Target, an alpha-macroglobulin-like TED domain-containing protein from Tetrapoda: MMGAALQNIDRLLAMPHGCGEQNMVRFAPNIYIQQYLEKSGQLTPEIRDKAQGFLKSGYQRELKYKHDDGSYSAFGKSDATGNTWLTAFVVKCFGQARPYIFIDQQHIEDALKWLQQHQMESGCFQSVGKLLNNALQV

Starting binder, a nanobody: QVQLVESGGGLVQPGGSLRLSCVDSRSISGGIIANWYRQAPGKERELVAALSPDGEAEYADSVKGRFTISRDNAKNTVYLQMRDLKPEDTAVYYCNLLDVERFEESPWGQGTQVTVSS

Predicted structure:
């Protein structure tokens, strides 16, 4: 029963790759699966090491998509401007990853400054702003 | 399983236009990142366009100003409008969908061939 479900959870861990958005979509499960297994007392050293290795790789890879102004986008600096949705998602994921891997806080601060200056149009700002506040809480 | 069907490719002269379509059997909602990739003979697959869930679009330098990515959620369809086509745009084009709520990436489809010949 629980054993089969837990065995399938391990398969959700994956090495982040791809463009800025693809990388972050694959990054996030490595956080959430650890959180789940910690709360249930089922996090093994093997799963922890695998997930944290993937988080380290994803973190370093995502920095390749960072603009000088602190934002992120699918192609990085070759894009004219940062992507609001992705930049907010990066802040959320990096904030949530801090208990598991080293994250240079300057990246989060740079992205938050950019987001404040580039408030989202109609509707999307409220959901992004809520995610950012949750990601920064301890 | 998810089925992606790319279509709309063909043979076109330089300067011509094509509109590619990608149909997904799943509902396309605000939680999907849509991408178009292409692969020319002897080259690696490369990203050409990305569309965020909030509608922000980004393009490779080689296609900026000529390609437009869009979606129609009512039809579960993602489009790539290609204008001013060049011989170097010749490739098989693939779409790729990322579900940010389920953390799932669509399998690669067969793609659709675009050939630009003078």
């Amino acid at each position: 029963m629980m054993g089969a479900a837990l065995q399938n959870i391990d398969r959700l861990l994956a090495m982040p790759h791809g463009c800025g958005e693809q990388n972050m979509v694959r990054f996030a499960p490595n956080i959430y699966i650890q959180q789940y297994l910690e709360k249930s007392g089922q996090l093994t050293p093997e799963i922890r090491d695998k997930a944290q290795g993937f988080l380290k790789s994803g973190y370093q890879r995502e920095l390749k998509y960072k603009h000088d102004d602190g934002s992120y986008s699918a192609f990085g600096k070759s894009d004219a401007t940062g992507n609001t949705w992705l930049t907010a998602f990066v802040v959320k994921c990096f904030g949530q990853a801090r208990p598991y891997i080293f994250i240079d806080q300057q990246h989060i601060e740079d992205a938050l400054k950019w987001l404040q200056q580039h408030q989202m149009e109609s509707g999307c700002f409220q959901s992004v702003g809520k995610l950012l506040n949750n990601a920064l809480q301890v | 399983q998810v089925q992606l069907v790319e279509s709309g490719g063909g043979l076109v002269q330089p300067g011509g236009s094509l509109r590619l379509s990608c149909v997904d059997s799943r509902s396309i909602s605000g939680g999907i990142i849509a991408n178009w990739y292409r692969q020319a003979p002897g080259k690696e697959r490369e990203l050409v366009a990305a569309l965020s869930p909030d509608g922000e679009a980004e393009y490779a330098d080689s296609v900026k100003g000529r390609f437009t990515i869009s979606r129609d959620n009512a039809k579960n369809t993602v489009y790539l409008q290609m204008r001013d086509l060049k011989p170097e745009d010749t490739a098989v084009y693939y779409c790729n969908l990322l579900d940010v709520e389920r953390f799932e990436e669509s399998p690669w489809g067969q793609g659709t061939q675009v050939t630009v010949s003078s």

The site combines a helical surface, including target E21, Q22, R26 and W85, with loops carrying target F75, D79 and N83. The binder's CDR2 meets those loops, while CDR3 lies against the helices. Residues are numbered sequentially, without an antibody scheme. All structures and binding effects here are computed predictions, and none is an experimental finding.

## Candidate 1

Say whether P to Y at position 53 with Y to K at position 59, both in CDR2, raises binding.

Result: It doesn't; predicted binding falls sharply.

Binder P53 rests against target W85, while binder Y59 only grazes target F75 and D79. The mutant finds no reliable pose. Replacing a rigid proline may unsettle the loop, though either mutation could be responsible. The start remains the running best.

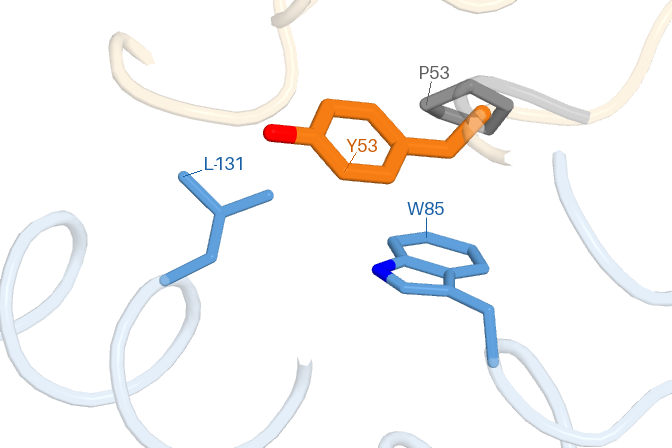
P to Y at position 53 near target W85 and L131, with the old side chain gray, the new one orange and target residues blue. Here and below, any dashes link polar atoms that lie close in one sampled model; the discussion ignores those that don't recur across predictions.

## Candidate 2

If you tried E to Y at position 58 and Y to G at position 59, both in CDR2, what would you anticipate for binding?

Result: A predicted improvement.

Binder E58 sits close to the negative target residues E21 and D79. Neutral tyrosine plausibly relieves that repulsion, still lying against target S73, A74, F75, D79 and N83 and hydrogen-bonding to N83, though a bond to A74's backbone goes. Position 59 stays marginal. Binder D54 gains a hydrogen bond to target N83, while binder E56 loses target T84. Both mutations enter the running best.

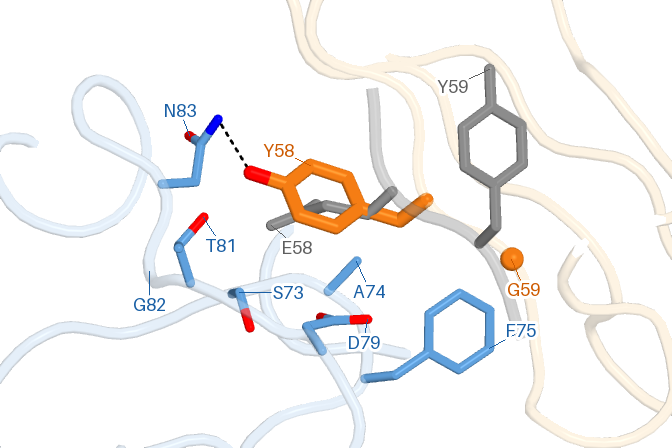
E to Y at position 58 and Y to G at position 59, beside target F75, D79 and N83.

## Candidate 3

Could I to F at position 28 in CDR1, with Y to E at position 58, weaken the interaction?

Result: Yes, the model expects it to.

Neither side chain at 28 holds a lasting target contact. Binder E58 touches only target F75 and D79, bringing like charges together again. Hydrogen bonds from binder S52 to target E21 and binder D54 to target N83 disappear. The running best stands.

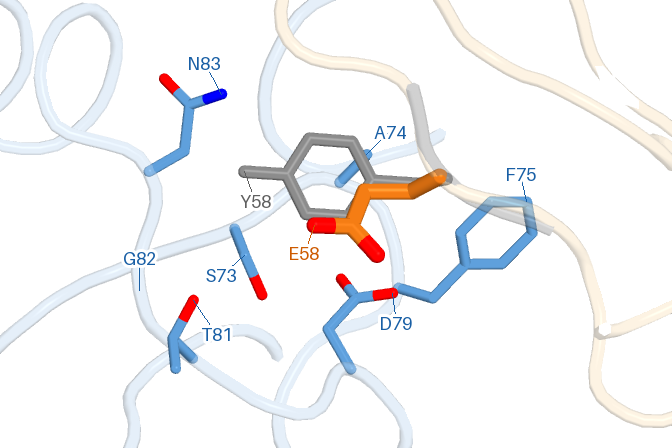
Y to E at position 58, near target F75, D79 and N83.

## Candidate 4

Rate I to V at position 33 in CDR1, with Y to E at position 58, as positive, negative or null for affinity.

Result: Null, as predicted.

Binder V33 keeps target E21 and W85 but no longer reaches V25. The charge conflict at 58 returns and the same two hydrogen bonds go, but binder E56 regains target N83 and T84, perhaps compensating. Neither mutation is kept.

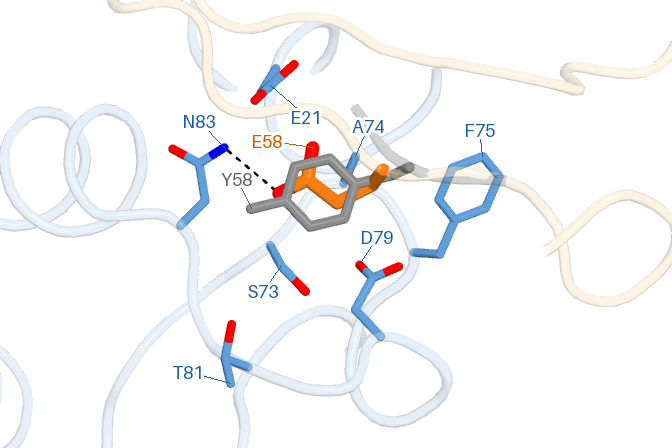
Y to E at position 58, near target E21, D79 and N83.

## Candidate 5

If Y to E at position 58 and E to L at position 104 in CDR3 went in, would the complex be more or less stable?

Result: About equally stable in the model.

Position 104 stays off the interface. Binder S52 and D54 lose their hydrogen bonds to the target, while binder E56 again bonds to target T84's backbone. Glutamate at 58 can evidently be accommodated. The running best is unchanged.

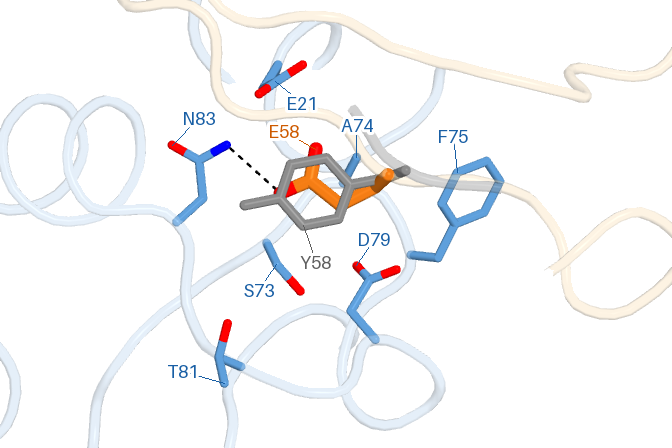
Y to E at position 58, with target E21, F75 and D79.

## Candidate 6

Say whether G to S at position 30 in CDR1, with Y to E at position 58, raises binding.

Result: It doesn't; predicted binding drops.

Position 30 makes no consistent contact either way. Binder E58 again faces target E21 and D79, and binder S52 and D54 lose their bonds. The E56 bond to target T84 is not recovered here or in candidate 3, which may explain why both decline, although their CDR1 mutations could also contribute. The pair is discarded.

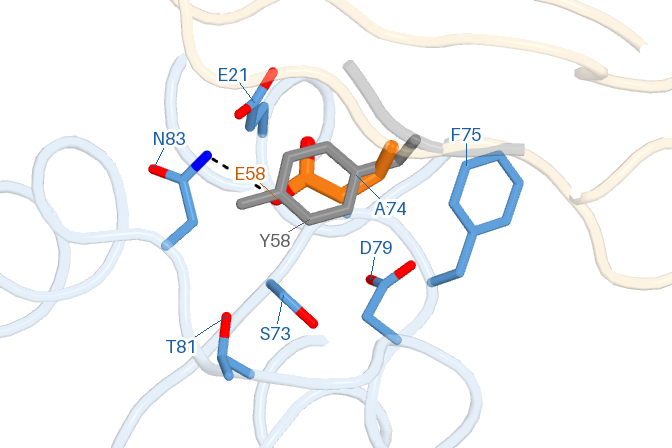
Y to E at position 58, alongside target E21, A74 and D79.

## Candidate 7

What would you anticipate from D to S at position 54 in CDR2 and F to W at position 103 in CDR3?

Result: A steep predicted decline.

Binder D54 bonds to target N83 and leans on W85. Binder F103 covers a largely hydrophobic patch of target V25, A28, P29 and Y32. Serine may be too short or tryptophan too bulky, but no dependable pose emerges to tell. The running best stays.

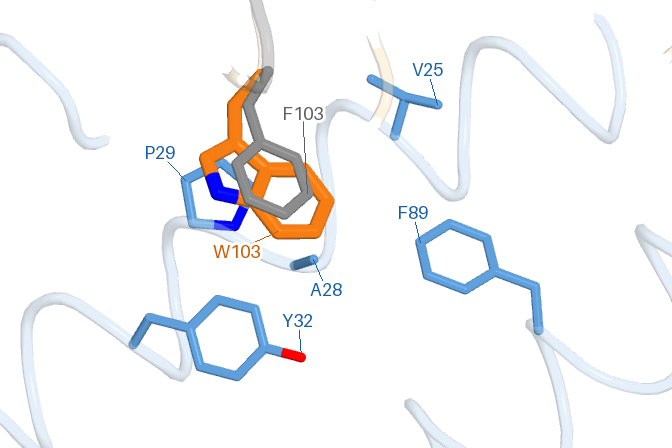
F to W at position 103, by target V25, A28, P29 and Y32.

## Candidate 8

Could D to Y at position 54, with F to W at position 103, weaken the interaction?

Result: Yes, it is predicted to weaken it greatly.

Binder Y54 lies against target T84 and W85 but lacks the bond to N83, and binder S52 loses both its hydrogen bonds. Binder W103 trades target V25 for F89. New backbone bonds to target G82 and T84 apparently cannot make up for these changes. Neither mutation is kept.

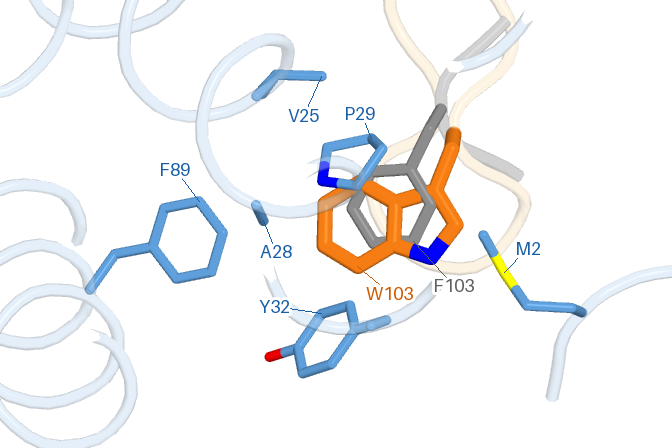
F to W at position 103, among target V25, P29, Y32 and F89.

## Candidate 9

Rate N to D at position 35 in CDR1, with F to A at position 103, as positive, negative or null for affinity.

Result: Strongly negative, by prediction.

Binder N35 hydrogen-bonds to target Q22, and aspartate replaces its donor group with a charge. Alanine removes the ring covering the hydrophobic patch. Either might explain why the model cannot place this binder confidently. The running best stands.

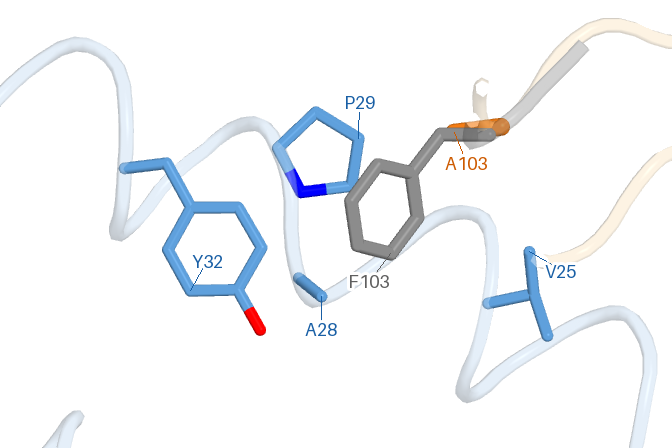
F to A at position 103, facing target V25, A28, P29 and Y32.

## Candidate 10

With E to S at position 56 in CDR2 and L to G at position 98 in CDR3, would the complex be more or less stable?

Result: Much less stable in the model.

Position 56 goes from brushing target N83 to hydrogen-bonding with it. However, glycine gives up binder L98's packing against target Q22 and V25, and binder V100 and F103 also lose V25. Uncovering that hydrophobic residue probably outweighs the new bond. The pair is dropped.

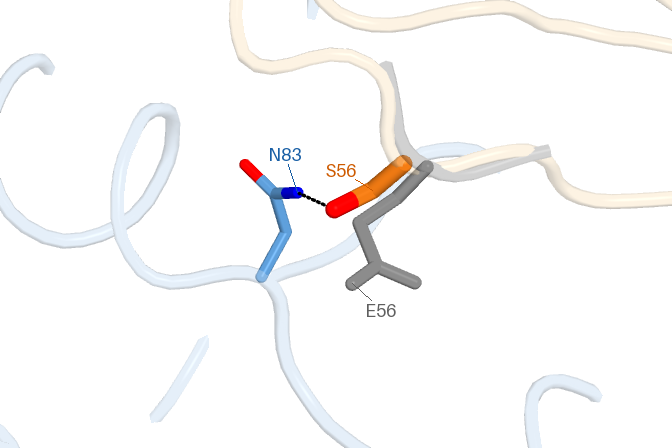
E to S at position 56, next to target N83.

## Candidate 11

Say whether I to V at position 33, with V to A at position 100 in CDR3, raises binding.

Result: It does, according to the prediction.

Both smaller side chains release target V25 but keep W85, and binder V33 still touches target E21. Binder L98 and F103 continue to cover V25. The contacts alone don't explain the gain, though reduced crowding is a possibility. Both mutations join the running best.

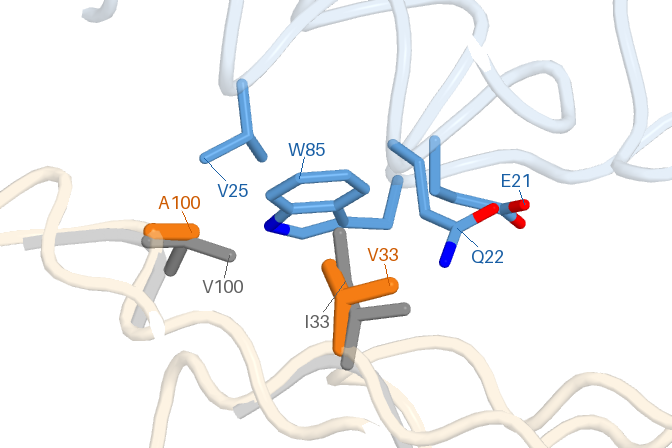
I to V at position 33 and V to A at position 100, near target E21, V25 and W85.

## Candidate 12

If you tried Y to F at position 58 and L to F at position 98, what would you anticipate?

Result: A large decline in predicted binding.

Binder F58 lacks the hydroxyl that may supply the bond to target N83. At 98, a rigid ring may not fit where leucine meets target Q22 and V25. With no trustworthy pose, both ideas remain inferences. Neither mutation is kept.

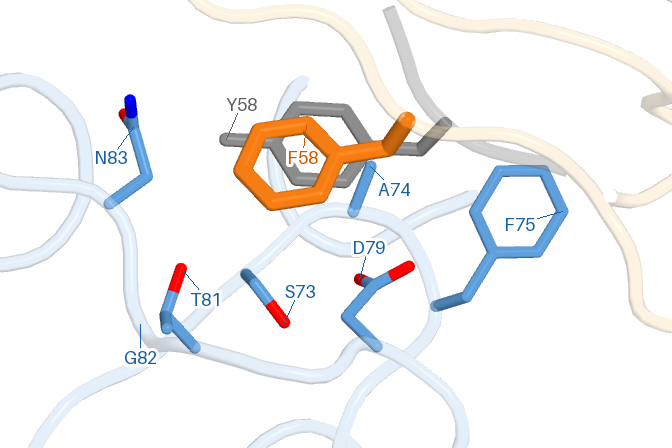
Y to F at position 58, by target F75, D79 and N83.

## Candidate 13

Could S to G at position 52 and D to Q at position 54, both in CDR2, weaken the interaction?

Result: Yes, severely, the model suggests.

Binder S52 bonds to target E21 and N83, and binder D54 also bonds to N83. Removing the hydroxyl and lengthening its neighbour probably disrupts this compact network, and no convincing pose is found. The running best stays.

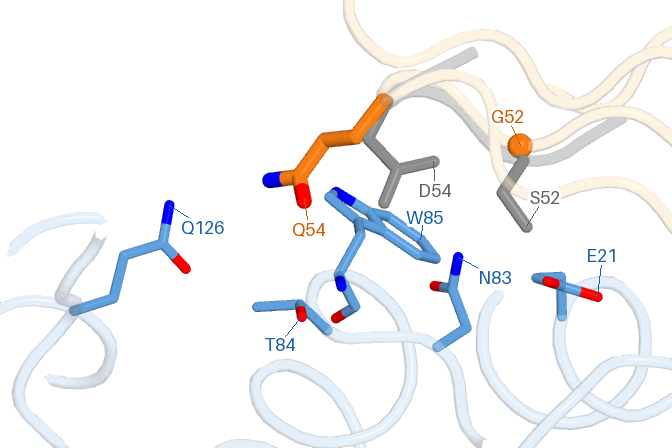
S to G at position 52 and D to Q at position 54, laid onto the earlier pose near target E21, N83 and W85.

## Candidate 14

Rate D to Y at position 54, with Y to L at position 58, as positive, negative or null for affinity.

Result: Heavily negative, in the prediction.

Both original residues hydrogen-bond to target N83. Binder Y54 failed to do so in candidate 8, and leucine offers neither a polar group nor a flat ring for the target's loop. The pose becomes uncertain, and the pair is discarded.

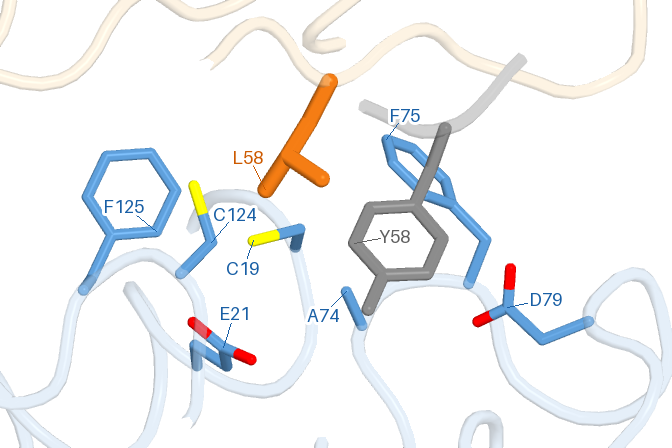
Y to L at position 58, near target E21, A74, F75 and D79.

## Candidate 15

If D to K at position 54 and F to V at position 103 went in, would the complex be more or less stable?

Result: Far less stable, as computed.

Lysine puts a long, positive side chain where a short acid meets target N83 and W85. Valine stays hydrophobic but probably cannot span target V25 to Y32. No reliable pose results, and the running best stands.

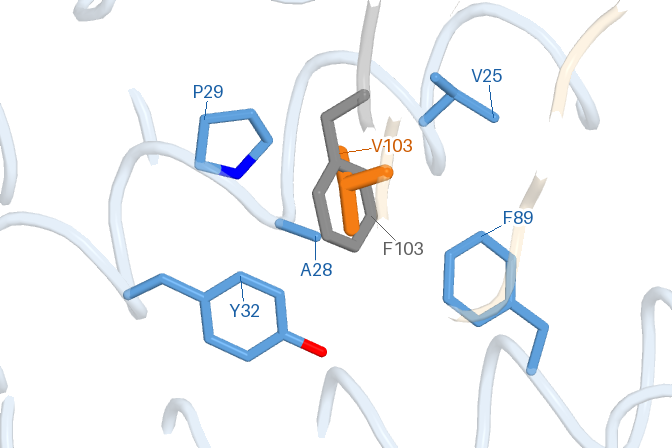
F to V at position 103, opposite target V25, A28, P29 and Y32.

## Candidate 16

Say whether V to N at position 33, with F to E at position 103, raises binding.

Result: It doesn't; predicted binding falls steeply.

Asparagine brings a polar group toward target W85, and glutamate brings a charge to the hydrophobic patch. Shedding water there is probably costly, and the model settles on no pose. Neither mutation is kept.

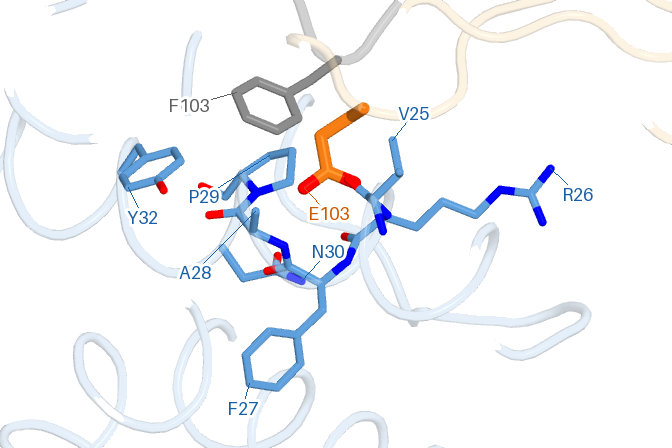
F to E at position 103, laid onto the earlier pose by target V25, A28, P29 and Y32.

## What the predictions favor

The overall best is candidate 11, which carries V33, Y58, G59 and A100 and is predicted to bind far better than the start.

Its sequence: QVQLVESGGGLVQPGGSLRLSCVDSRSISGGIVANWYRQAPGKERELVAALSPDGEAYGADSVKGRFTISRDNAKNTVYLQMRDLKPEDTAVYYCNLLDAERFEESPWGQGTQVTVSS

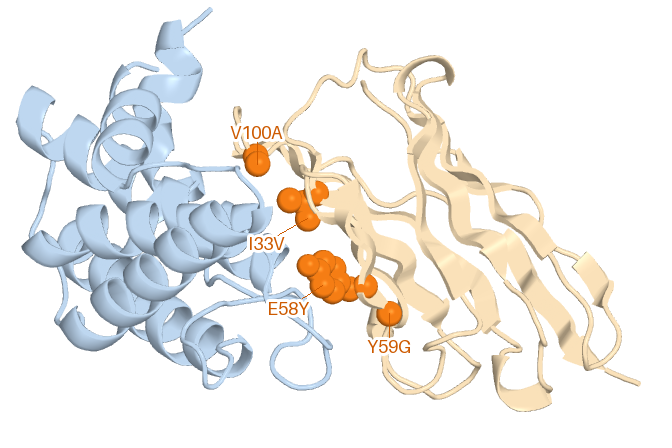
The final complex, target pale blue and binder pale orange, with side chains that differ from the start as orange spheres.

Because mutations came in pairs, individual preferences are inferred. Against the target's helices, the predictions favor hydrophobic side chains of matched size: phenylalanine at binder position 103, leucine at 98, and small valine and alanine at 33 and 100, beside P53 on target W85.

Around target N83, they favor binder S52 and D54 as short hydrogen-bonding partners, with tyrosine at 58, although glutamate there is sometimes tolerated. The model also keeps binder N35, Y37 and N96 bonded to target Q22, binder E105 in a salt bridge with target R26, and framework L47 and A60 against target F75.

They argue against uncovering target V25, resizing or charging binder position 103, and disturbing the CDR2 hydrogen bonds. Every candidate that replaces binder D54, L98 or F103 is predicted to bind far worse.